Designing a minibinder against septicolysin

This largely helical site on bacterial septicolysin mixes nonpolar side chains with charged and amide groups. A binder must cover the greasy patches without stripping water from polar neighbours it cannot pair with.

Target sequence: MKLAEALILRADCQKRMEQLRARLTRSAKVQEGEEPPENPQALIRELDAGVQELEDLIKKINKTNSLTTLEDGVTLSDALAKRDALALKRGIYNSLVDASALRRDRYSRSEVKFFSTIDVGELQTQMDRMSRQYRELDTKIQQANWNTELID

Starting binder, 94 residues: SESSVEEMGEIWKRIVAILAENGPDDLKEYKSELQEIGVEVAEVLKEFIEEFAEAGIPYAKEFLLKDAKFFYNIGVLTKKQKEELRDFANEKFQ

Predicted starting complex, target first:
Amino acid sequence: MKLAEALILRADCQKRMEQLRARLTRSAKVQEGEEPPENPQALIRELDAGVQELEDLIKKINKTNSLTTLEDGVTLSDALAKRDALALKRGIYNSLVDASALRRDRYSRSEVKFFSTIDVGELQTQMDRMSRQYRELDTKIQQANWNTELID
Amino acid sequence: SESSVEEMGEIWKRIVAILAENGPDDLKEYKSELQEIGVEVAEVLKEFIEEFAEAGIPYAKEFLLKDAKFFYNIGVLTKKQKEELRDFANEKFQ
Repeated sequence: MKLAEALILRADCQKRMEQLRARLTRSAKVQEGEEPPENPQALIRELDAGVQELEDLIKKINKTNSLTTLEDGVTLSDALAKRDALALKRGIYNSLVDASALRRDRYSRSEVKFFSTIDVGELQTQMDRMSRQYRELDTKIQQANWNTELID
Repeated sequence: SESSVEEMGEIWKRIVAILAENGPDDLKEYKSELQEIGVEVAEVLKEFIEEFAEAGIPYAKEFLLKDAKFFYNIGVLTKKQKEELRDFANEKFQ
């Protein structure tokens, strides 16, 4: 199977475990004389099987990411970390821009004047650069995901 | 299917090659080429939607629609194609 297919199966398995948690929580406590909505022991067996499936997928995906290199010699694992770091930094810059705008709007309606201590224009320029870098890197990651066989 | 996976793999290789030669800022010049790839992408994504829906993997819907959104954002899919894929996915994953 391709790495991209395994990523889809892992995401599905994770969501199924989240739903099982909610179903178990509803079935863990009942009023005296009532039956739980579902058999808790049956749900725990389903959870155990699902957790084993998820573990197997995670191990194979992690191994594949570590052993796959992109054209520039960077591992797929390192490329994923770089992409995620770009998203984090851009997200923080966006929060600063939003905070600066919100504070200006609030002070225009109050007795207290406020001015920004940061260059919002420079932040937006850097955010645009990071968005382009993210898109380019993520495209290479997607190409690798669809063209790499999952390693057992 | 193996055929659909191989088609997606070749599509991504073509997209990477276009972006590497021209950079992300020159996408306007290659819009017709990207939209031509978009027909192939739309067909392959429909095949995946059907395949994962038949296999009983409902959370693949979110994953596949995230990919469709990405293809729209880079100019491969039109807004109409993205919306048709969403509607198709909603029908198949009911």

Binder helix 1 lies along target Thr139 to Asn147, while helices 2 and 3 and their connecting loop reach target Leu7 to Gln19. All structures and binding effects here are computed, not measured. Each candidate is compared with the reference, the best design so far, initially the starting binder. Residues belong to the binder unless marked as the target's.

1. Problem: What follows from mutating tryptophan 12 to serine, aspartate 25 to glutamate and tyrosine 59 to histidine? Solution: The predicted effect is strongly negative. In the reference, Trp12 on helix 1 covers target Thr139, Gln142, Gln143 and Trp146, loop residue Asp25 forms a salt bridge with target Arg132, and Tyr59 on helix 3 hydrogen-bonds to target Gln19. The candidate has no reliable placement, perhaps partly because serine fills little of tryptophan's space.

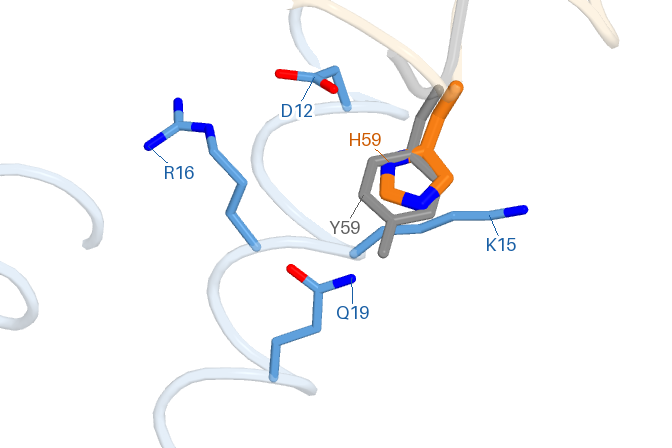
Tyrosine 59 (gray) to histidine (orange), with target Asp12, Lys15, Arg16 and Gln19 in blue. In every panel, a dashed line is a polar contact in that particular model; only those that persist from model to model count as bonds in the text.

2. Problem: How do glutamate 10 to histidine, lysine 13 to glutamine and tyrosine 59 to asparagine fare? Solution: This candidate is predicted to bind far worse, and its position is uncertain. Glu10 only grazes the target, but Lys13 rests against target Gln143 and Asn147, and Tyr59 against target Asp12, Lys15 and Gln19. Shorter amides may cover these surfaces poorly.

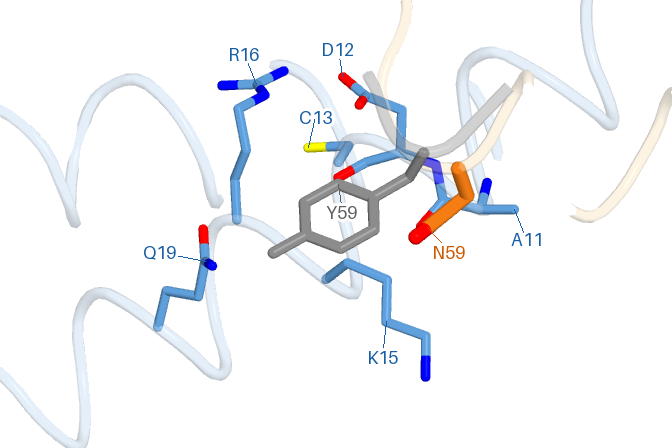
Tyrosine 59 to asparagine, overlaid on the reference pose near target Asp12, Lys15 and Gln19.

3. Problem: What about valine 5 to phenylalanine, glycine 9 to lysine and alanine 68 to isoleucine? Solution: Predicted binding is much worse, with no dependable complex. On helix 1, Val5 meets target Lys2, Glu5 and Trp146, and the Gly9 backbone hydrogen-bonds to target Asn147. Added bulk may crowd this close approach, or disturb the fold at Ala68, which lacks a lasting target contact.

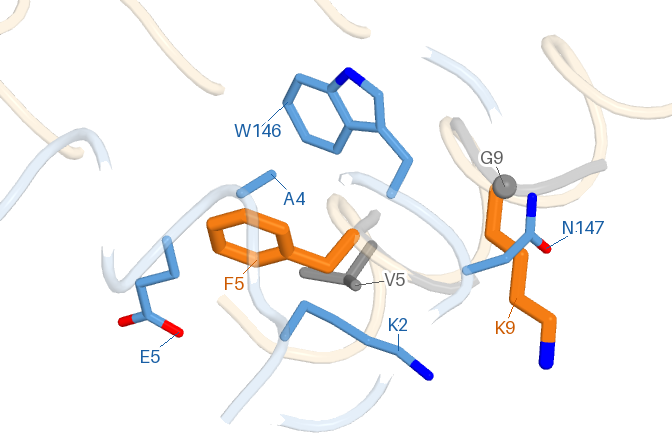
Valine 5 to phenylalanine and glycine 9 to lysine, beside target Glu5, Trp146 and Asn147.

4. Problem: What comes of tryptophan 12 to methionine, proline 58 to isoleucine and tyrosine 59 to histidine? Solution: The predicted effect is positive, and all three mutations enter the reference. Met12 gives up target Thr139 but retains target Gln142, Gln143 and Trp146. His59 preserves the backbone hydrogen bond to target Asp12 and the bond to target Gln19, while position 58 stays marginal. Elsewhere, Phe70 gains target Gln142 and Val16 loses target Lys140. Flexible methionine may let the helices settle, though no mutation is isolated. Histidine at 59 is unlikely to explain candidate 1 alone.

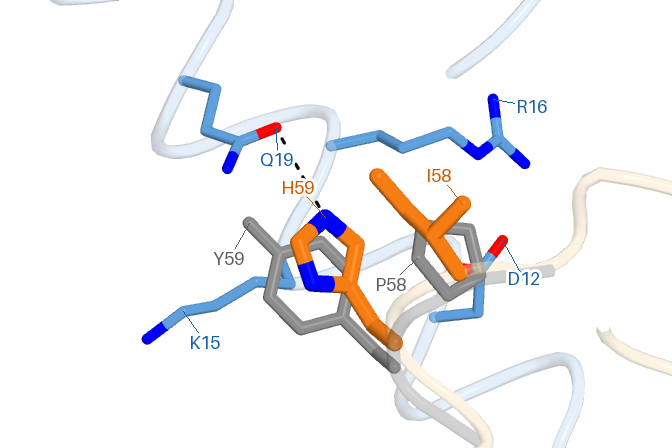
Tyrosine 59 to histidine and proline 58 to isoleucine, with target Asp12, Lys15 and Gln19.

5. Problem: Do lysine 13 to arginine and leucine 27 to tyrosine help or hurt? Solution: The pair is predicted to bind far worse, without a clear docking position. In this reference, Lys13 only brushes target Gln143 and Asn147, as Leu27 on helix 2 does target Arg135. Such faint contacts do not explain the result.

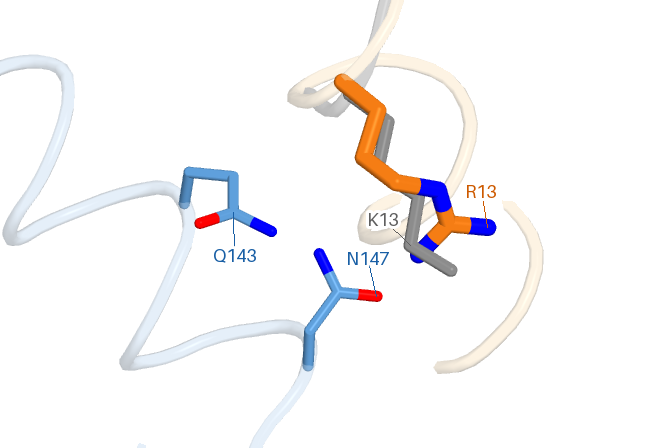
Lysine 13 to arginine, overlaid on the reference pose near target Gln143 and Asn147.

6. Problem: What happens with alanine 42 to valine, isoleucine 57 to aspartate and histidine 59 to glutamate? Solution: A large negative effect is predicted, leaving the complex unresolved. Ala42 makes no regular contact, but loop residue Ile57 lies against target Leu9 and Asp12, and His59 also meets that aspartate. Two new carboxylates there would plausibly be repelled.

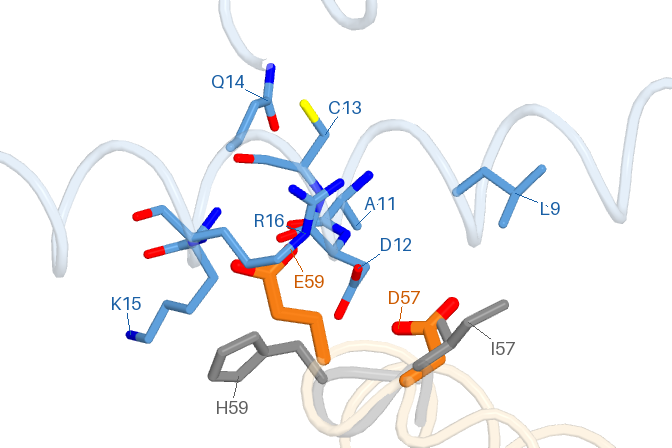
Histidine 59 to glutamate and isoleucine 57 to aspartate, overlaid on the reference pose near target Leu9 and Asp12.

7. Problem: How does helix 1 take valine 5 to arginine, methionine 8 to glutamate and isoleucine 15 to threonine? Solution: Predicted binding is far worse. Val5 contacts target Lys2 and Glu5, Met8 leans on target Trp146, and Ile15 skims target Thr139. Losing nonpolar surface, particularly beside the tryptophan ring, is a possible cause, but the new contacts cannot be trusted.

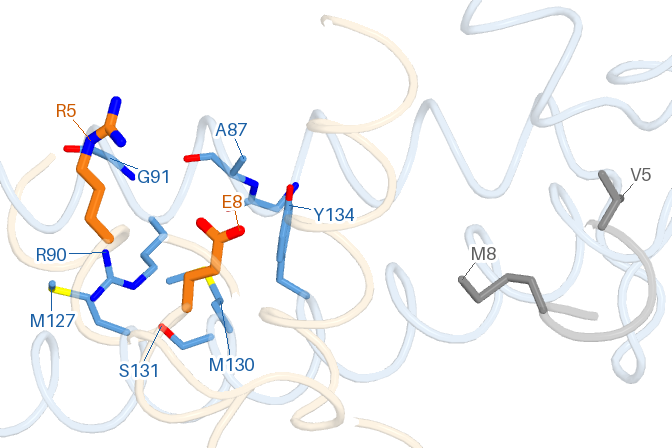
Valine 5 to arginine and methionine 8 to glutamate, overlaid on the reference pose, with target Leu86, Arg90, Met130 and Tyr134 drawn.

8. Problem: What do glutamate 10 to arginine, phenylalanine 48 to leucine and leucine 64 to alanine do? Solution: The candidate is predicted to bind better and becomes the reference. Leu48 on helix 2 keeps phenylalanine's contact with target Trp146, so a ring seems unnecessary here. Position 10 still just reaches target Asn147, and Ala64 gives up a faint contact with target Ile8. These small differences leave the gain unexplained.

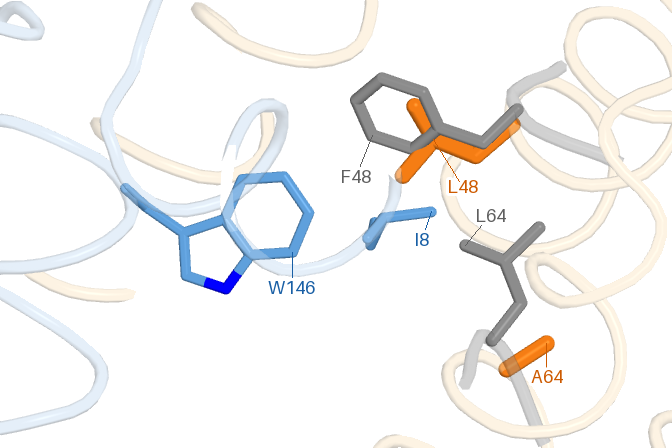
Phenylalanine 48 to leucine and leucine 64 to alanine, with target Ile8 and Trp146.

9. Problem: What results from proline 24 to asparagine, phenylalanine 52 to valine and phenylalanine 70 to asparagine? Solution: The predicted effect is strongly negative, and no convincing arrangement emerges. Pro24 is peripheral, whereas Phe52 on helix 2 covers target Ile8, and Phe70 on helix 3 spans target Asp138, Thr139 and Gln142. Removing both rings probably leaves gaps against both target segments.

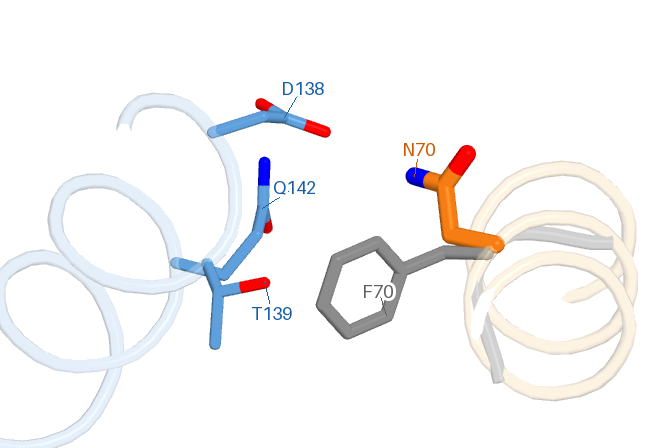
Phenylalanine 70 to asparagine, overlaid on the reference pose near target Asp138, Thr139 and Gln142.

10. Problem: How do aspartate 25 to glutamate and histidine 59 to glutamate perform? Solution: They are predicted to make binding much worse. Despite keeping its charge, position 25 loses the salt bridge to target Arg132, and Leu19 leaves target Thr139. Glu59 still meets target Asp12 and Lys15, adding target Ala11. The lost ion pair and repulsion from target Asp12 could both contribute.

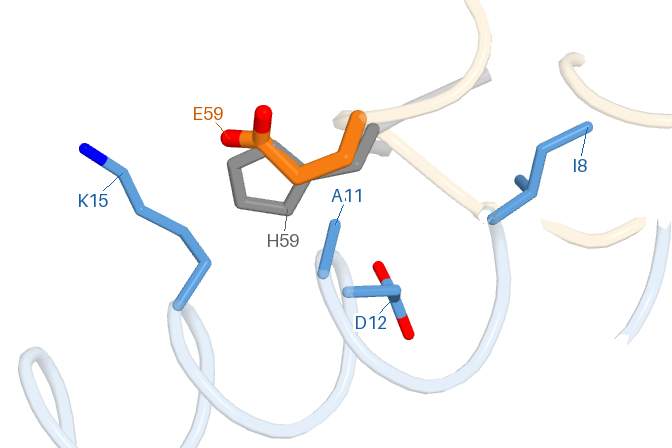
Histidine 59 to glutamate, with target Ala11, Asp12 and Lys15.

11. Problem: What about methionine 12 to tyrosine, valine 16 to histidine and isoleucine 58 to lysine? Solution: Far worse binding is predicted. Tyr12 keeps methionine's partners, and Lys58 retains the backbone hydrogen bond that Ile58 now makes to target Asp12. His16 keeps valine's contact with target Gln143, reaches target Lys140 and hydrogen-bonds to target Glu71. The contacts offer no clear explanation, although burying polar groups may be costly.

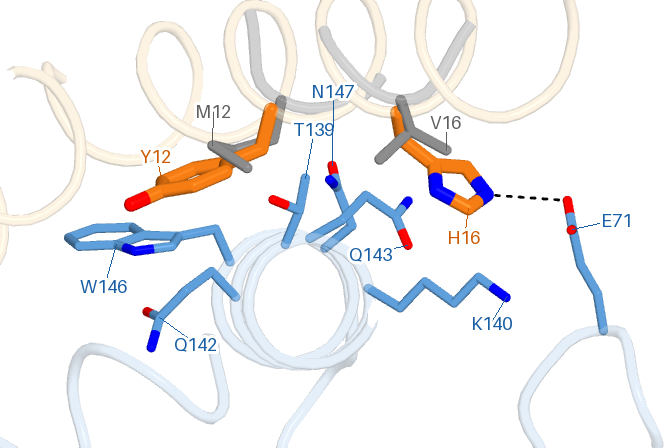
Methionine 12 to tyrosine and valine 16 to histidine, with target Glu71, Lys140, Gln143 and Trp146.

12. Problem: What follows from methionine 12 to serine, leucine 27 to aspartate and isoleucine 74 to serine? Solution: The predicted effect is large and negative. Ser12 keeps target Gln143 and hydrogen-bonds to target Asn147, but loses target Gln142 and Trp146. Positions 27 and 74 have little contact to lose, though Asp25's salt bridge disappears. A hydrogen bond seems poor compensation for methionine's nonpolar coverage.

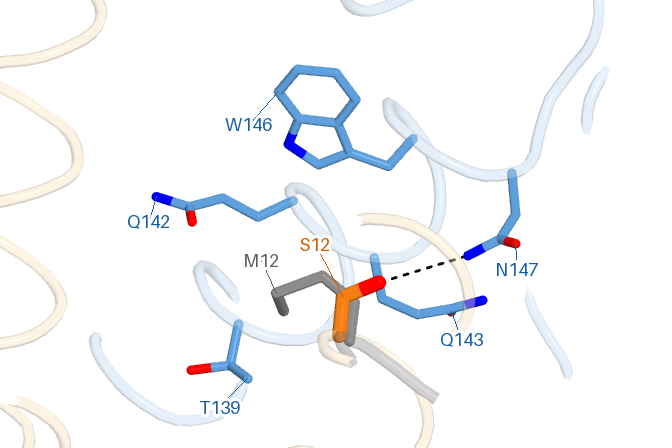
Methionine 12 to serine, with target Gln142, Gln143, Trp146 and Asn147.

13. Problem: What comes of isoleucine 15 to serine, phenylalanine 52 to arginine and phenylalanine 63 to isoleucine? Solution: This candidate is predicted to bind far worse and cannot be placed reliably. Ile15 hardly meets the target, but Phe52 and Phe63 share target Ile8, with Phe63 on helix 3 also covering target Leu7 and Ala11. A charge and a smaller, branched side chain may fit this hydrophobic patch badly.

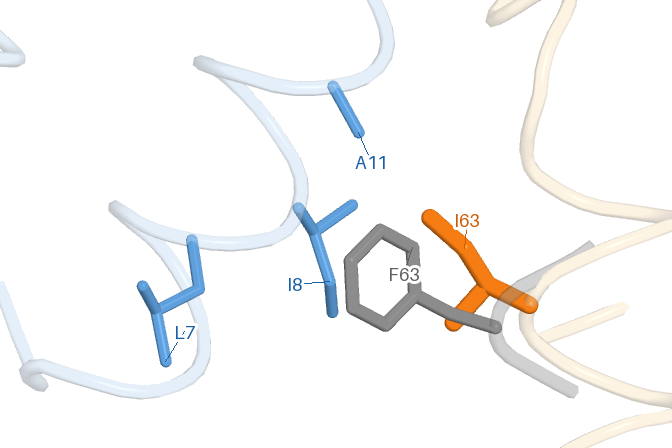
Phenylalanine 63 to isoleucine, with target Leu7, Ile8 and Ala11.

14. Problem: How do methionine 8 to isoleucine, lysine 13 to leucine and phenylalanine 63 to aspartate fare? Solution: The predicted effect is sharply negative, with the binding geometry uncertain. Aspartate would put a charge on the nonpolar patch beneath Phe63. Reshaping Met8 beside target Trp146, and Lys13 beside target Gln143 and Asn147, may also matter.

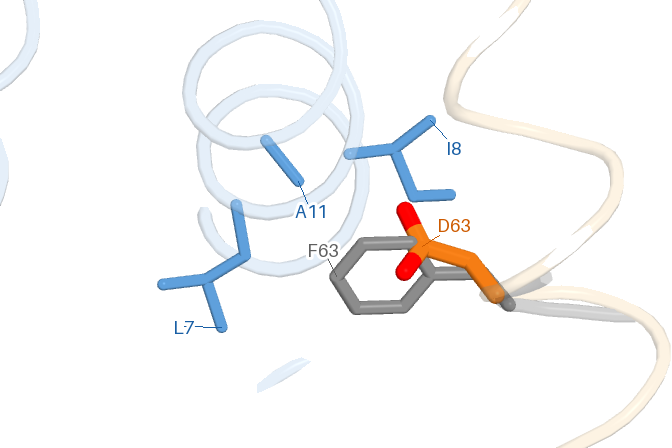
Phenylalanine 63 to aspartate, overlaid on the reference pose near target Leu7, Ile8 and Ala11.

15. Problem: What happens with leucine 27 to arginine, phenylalanine 52 to histidine and phenylalanine 70 to isoleucine? Solution: Predicted binding is much worse, with no well-defined complex. Leu27 has no stable target partner. Histidine may be too polar for target Ile8, and isoleucine may lack Phe70's reach across target Asp138, Thr139 and Gln142.

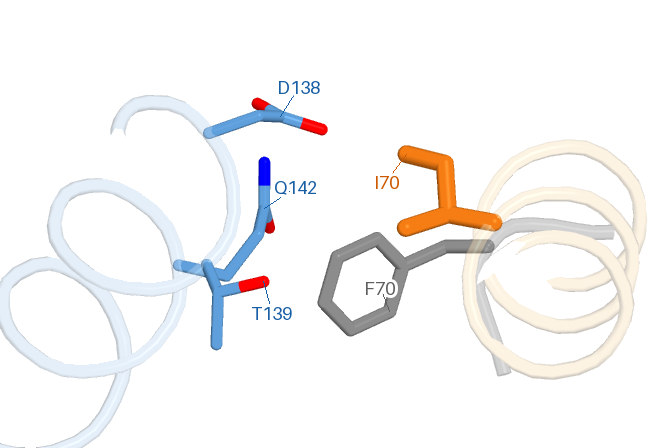
Phenylalanine 70 to isoleucine, overlaid on the reference pose near target Asp138, Thr139 and Gln142.

16. Problem: Do valine 5 to lysine, arginine 10 to tyrosine and asparagine 73 to lysine help or hurt? Solution: A strongly negative effect is predicted. Lys5 drops valine's contact with target Lys2 and forms a salt bridge with target Glu5, while Glu6 pairs with target Lys2 but nears like-charged target Glu149. Met12 shifts from target Trp146 to target Thr139, which Leu19 leaves. Positions 10 and 73 stay peripheral. The new ion pairs apparently fail to offset the disturbed packing.

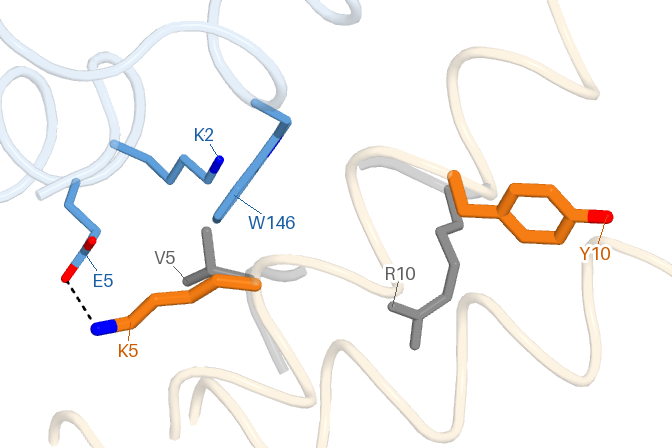
Valine 5 to lysine and arginine 10 to tyrosine, with target Lys2, Glu5 and Trp146.

17. Problem: What results from phenylalanine 52 to tyrosine and aspartate 67 to leucine? Solution: The predicted effect is positive, and both mutations are kept. Tyr52 maintains an aromatic ring against target Ile8. On helix 3, Leu67 sits against target Trp146, which aspartate only grazes. Better nonpolar coverage of that tryptophan is a plausible reason, though neither mutation is tested alone.

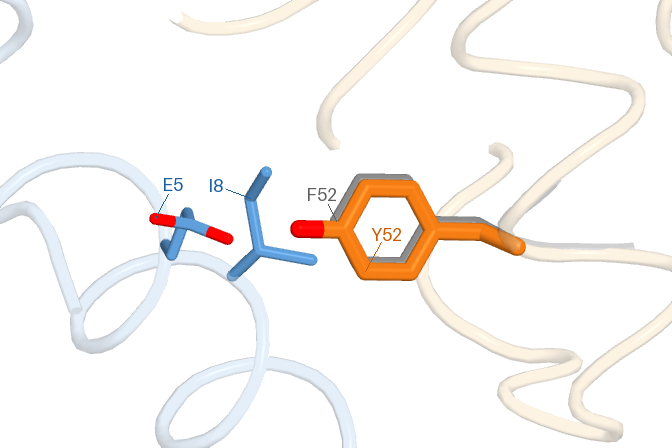
Phenylalanine 52 to tyrosine, with target Glu5 and Ile8.

Candidate 17 is the best overall, combining the mutations of candidates 4, 8 and 17. It is predicted to bind far better than the starting binder, with a confidently modelled interface.

Final sequence: SESSVEEMGRIMKRIVAILAENGPDDLKEYKSELQEIGVEVAEVLKELIEEYAEAGIIHAKEFALKLAKFFYNIGVLTKKQKEELRDFANEKFQ

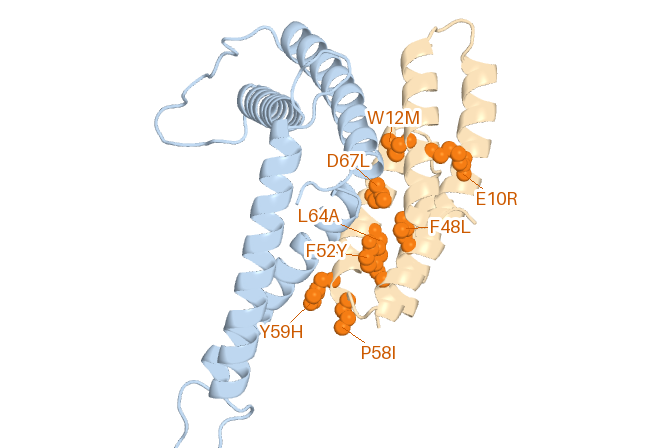
The whole final complex, with the target pale blue, the binder pale orange and side chains that differ from the start as orange spheres.

The predictions favor surrounding target Trp146 with nonpolar side chains: Val5, Met8, Met12, Leu48 and Leu67. They favor aromatic rings at binder positions 52 and 63 over target Ile8, and at 70 against target Asp138, Thr139 and Gln142. Along helix 1, small Gly9 approaches target Asn147, Lys13 lies against target Gln143, and nonpolar Val16 and Leu19 cover target Thr139. Ile57 supplies a hydrophobic partner for target Leu9, and His59 offers a ring that can hydrogen-bond to target Gln19.

Because the mutations come in groups, what to avoid is an inference: acidic side chains near target Asp12, charges over target Ile8, serine at binder position 12, smaller replacements for the rings at 52, 63 and 70, and polar bonds gained at the expense of packing around target Trp146.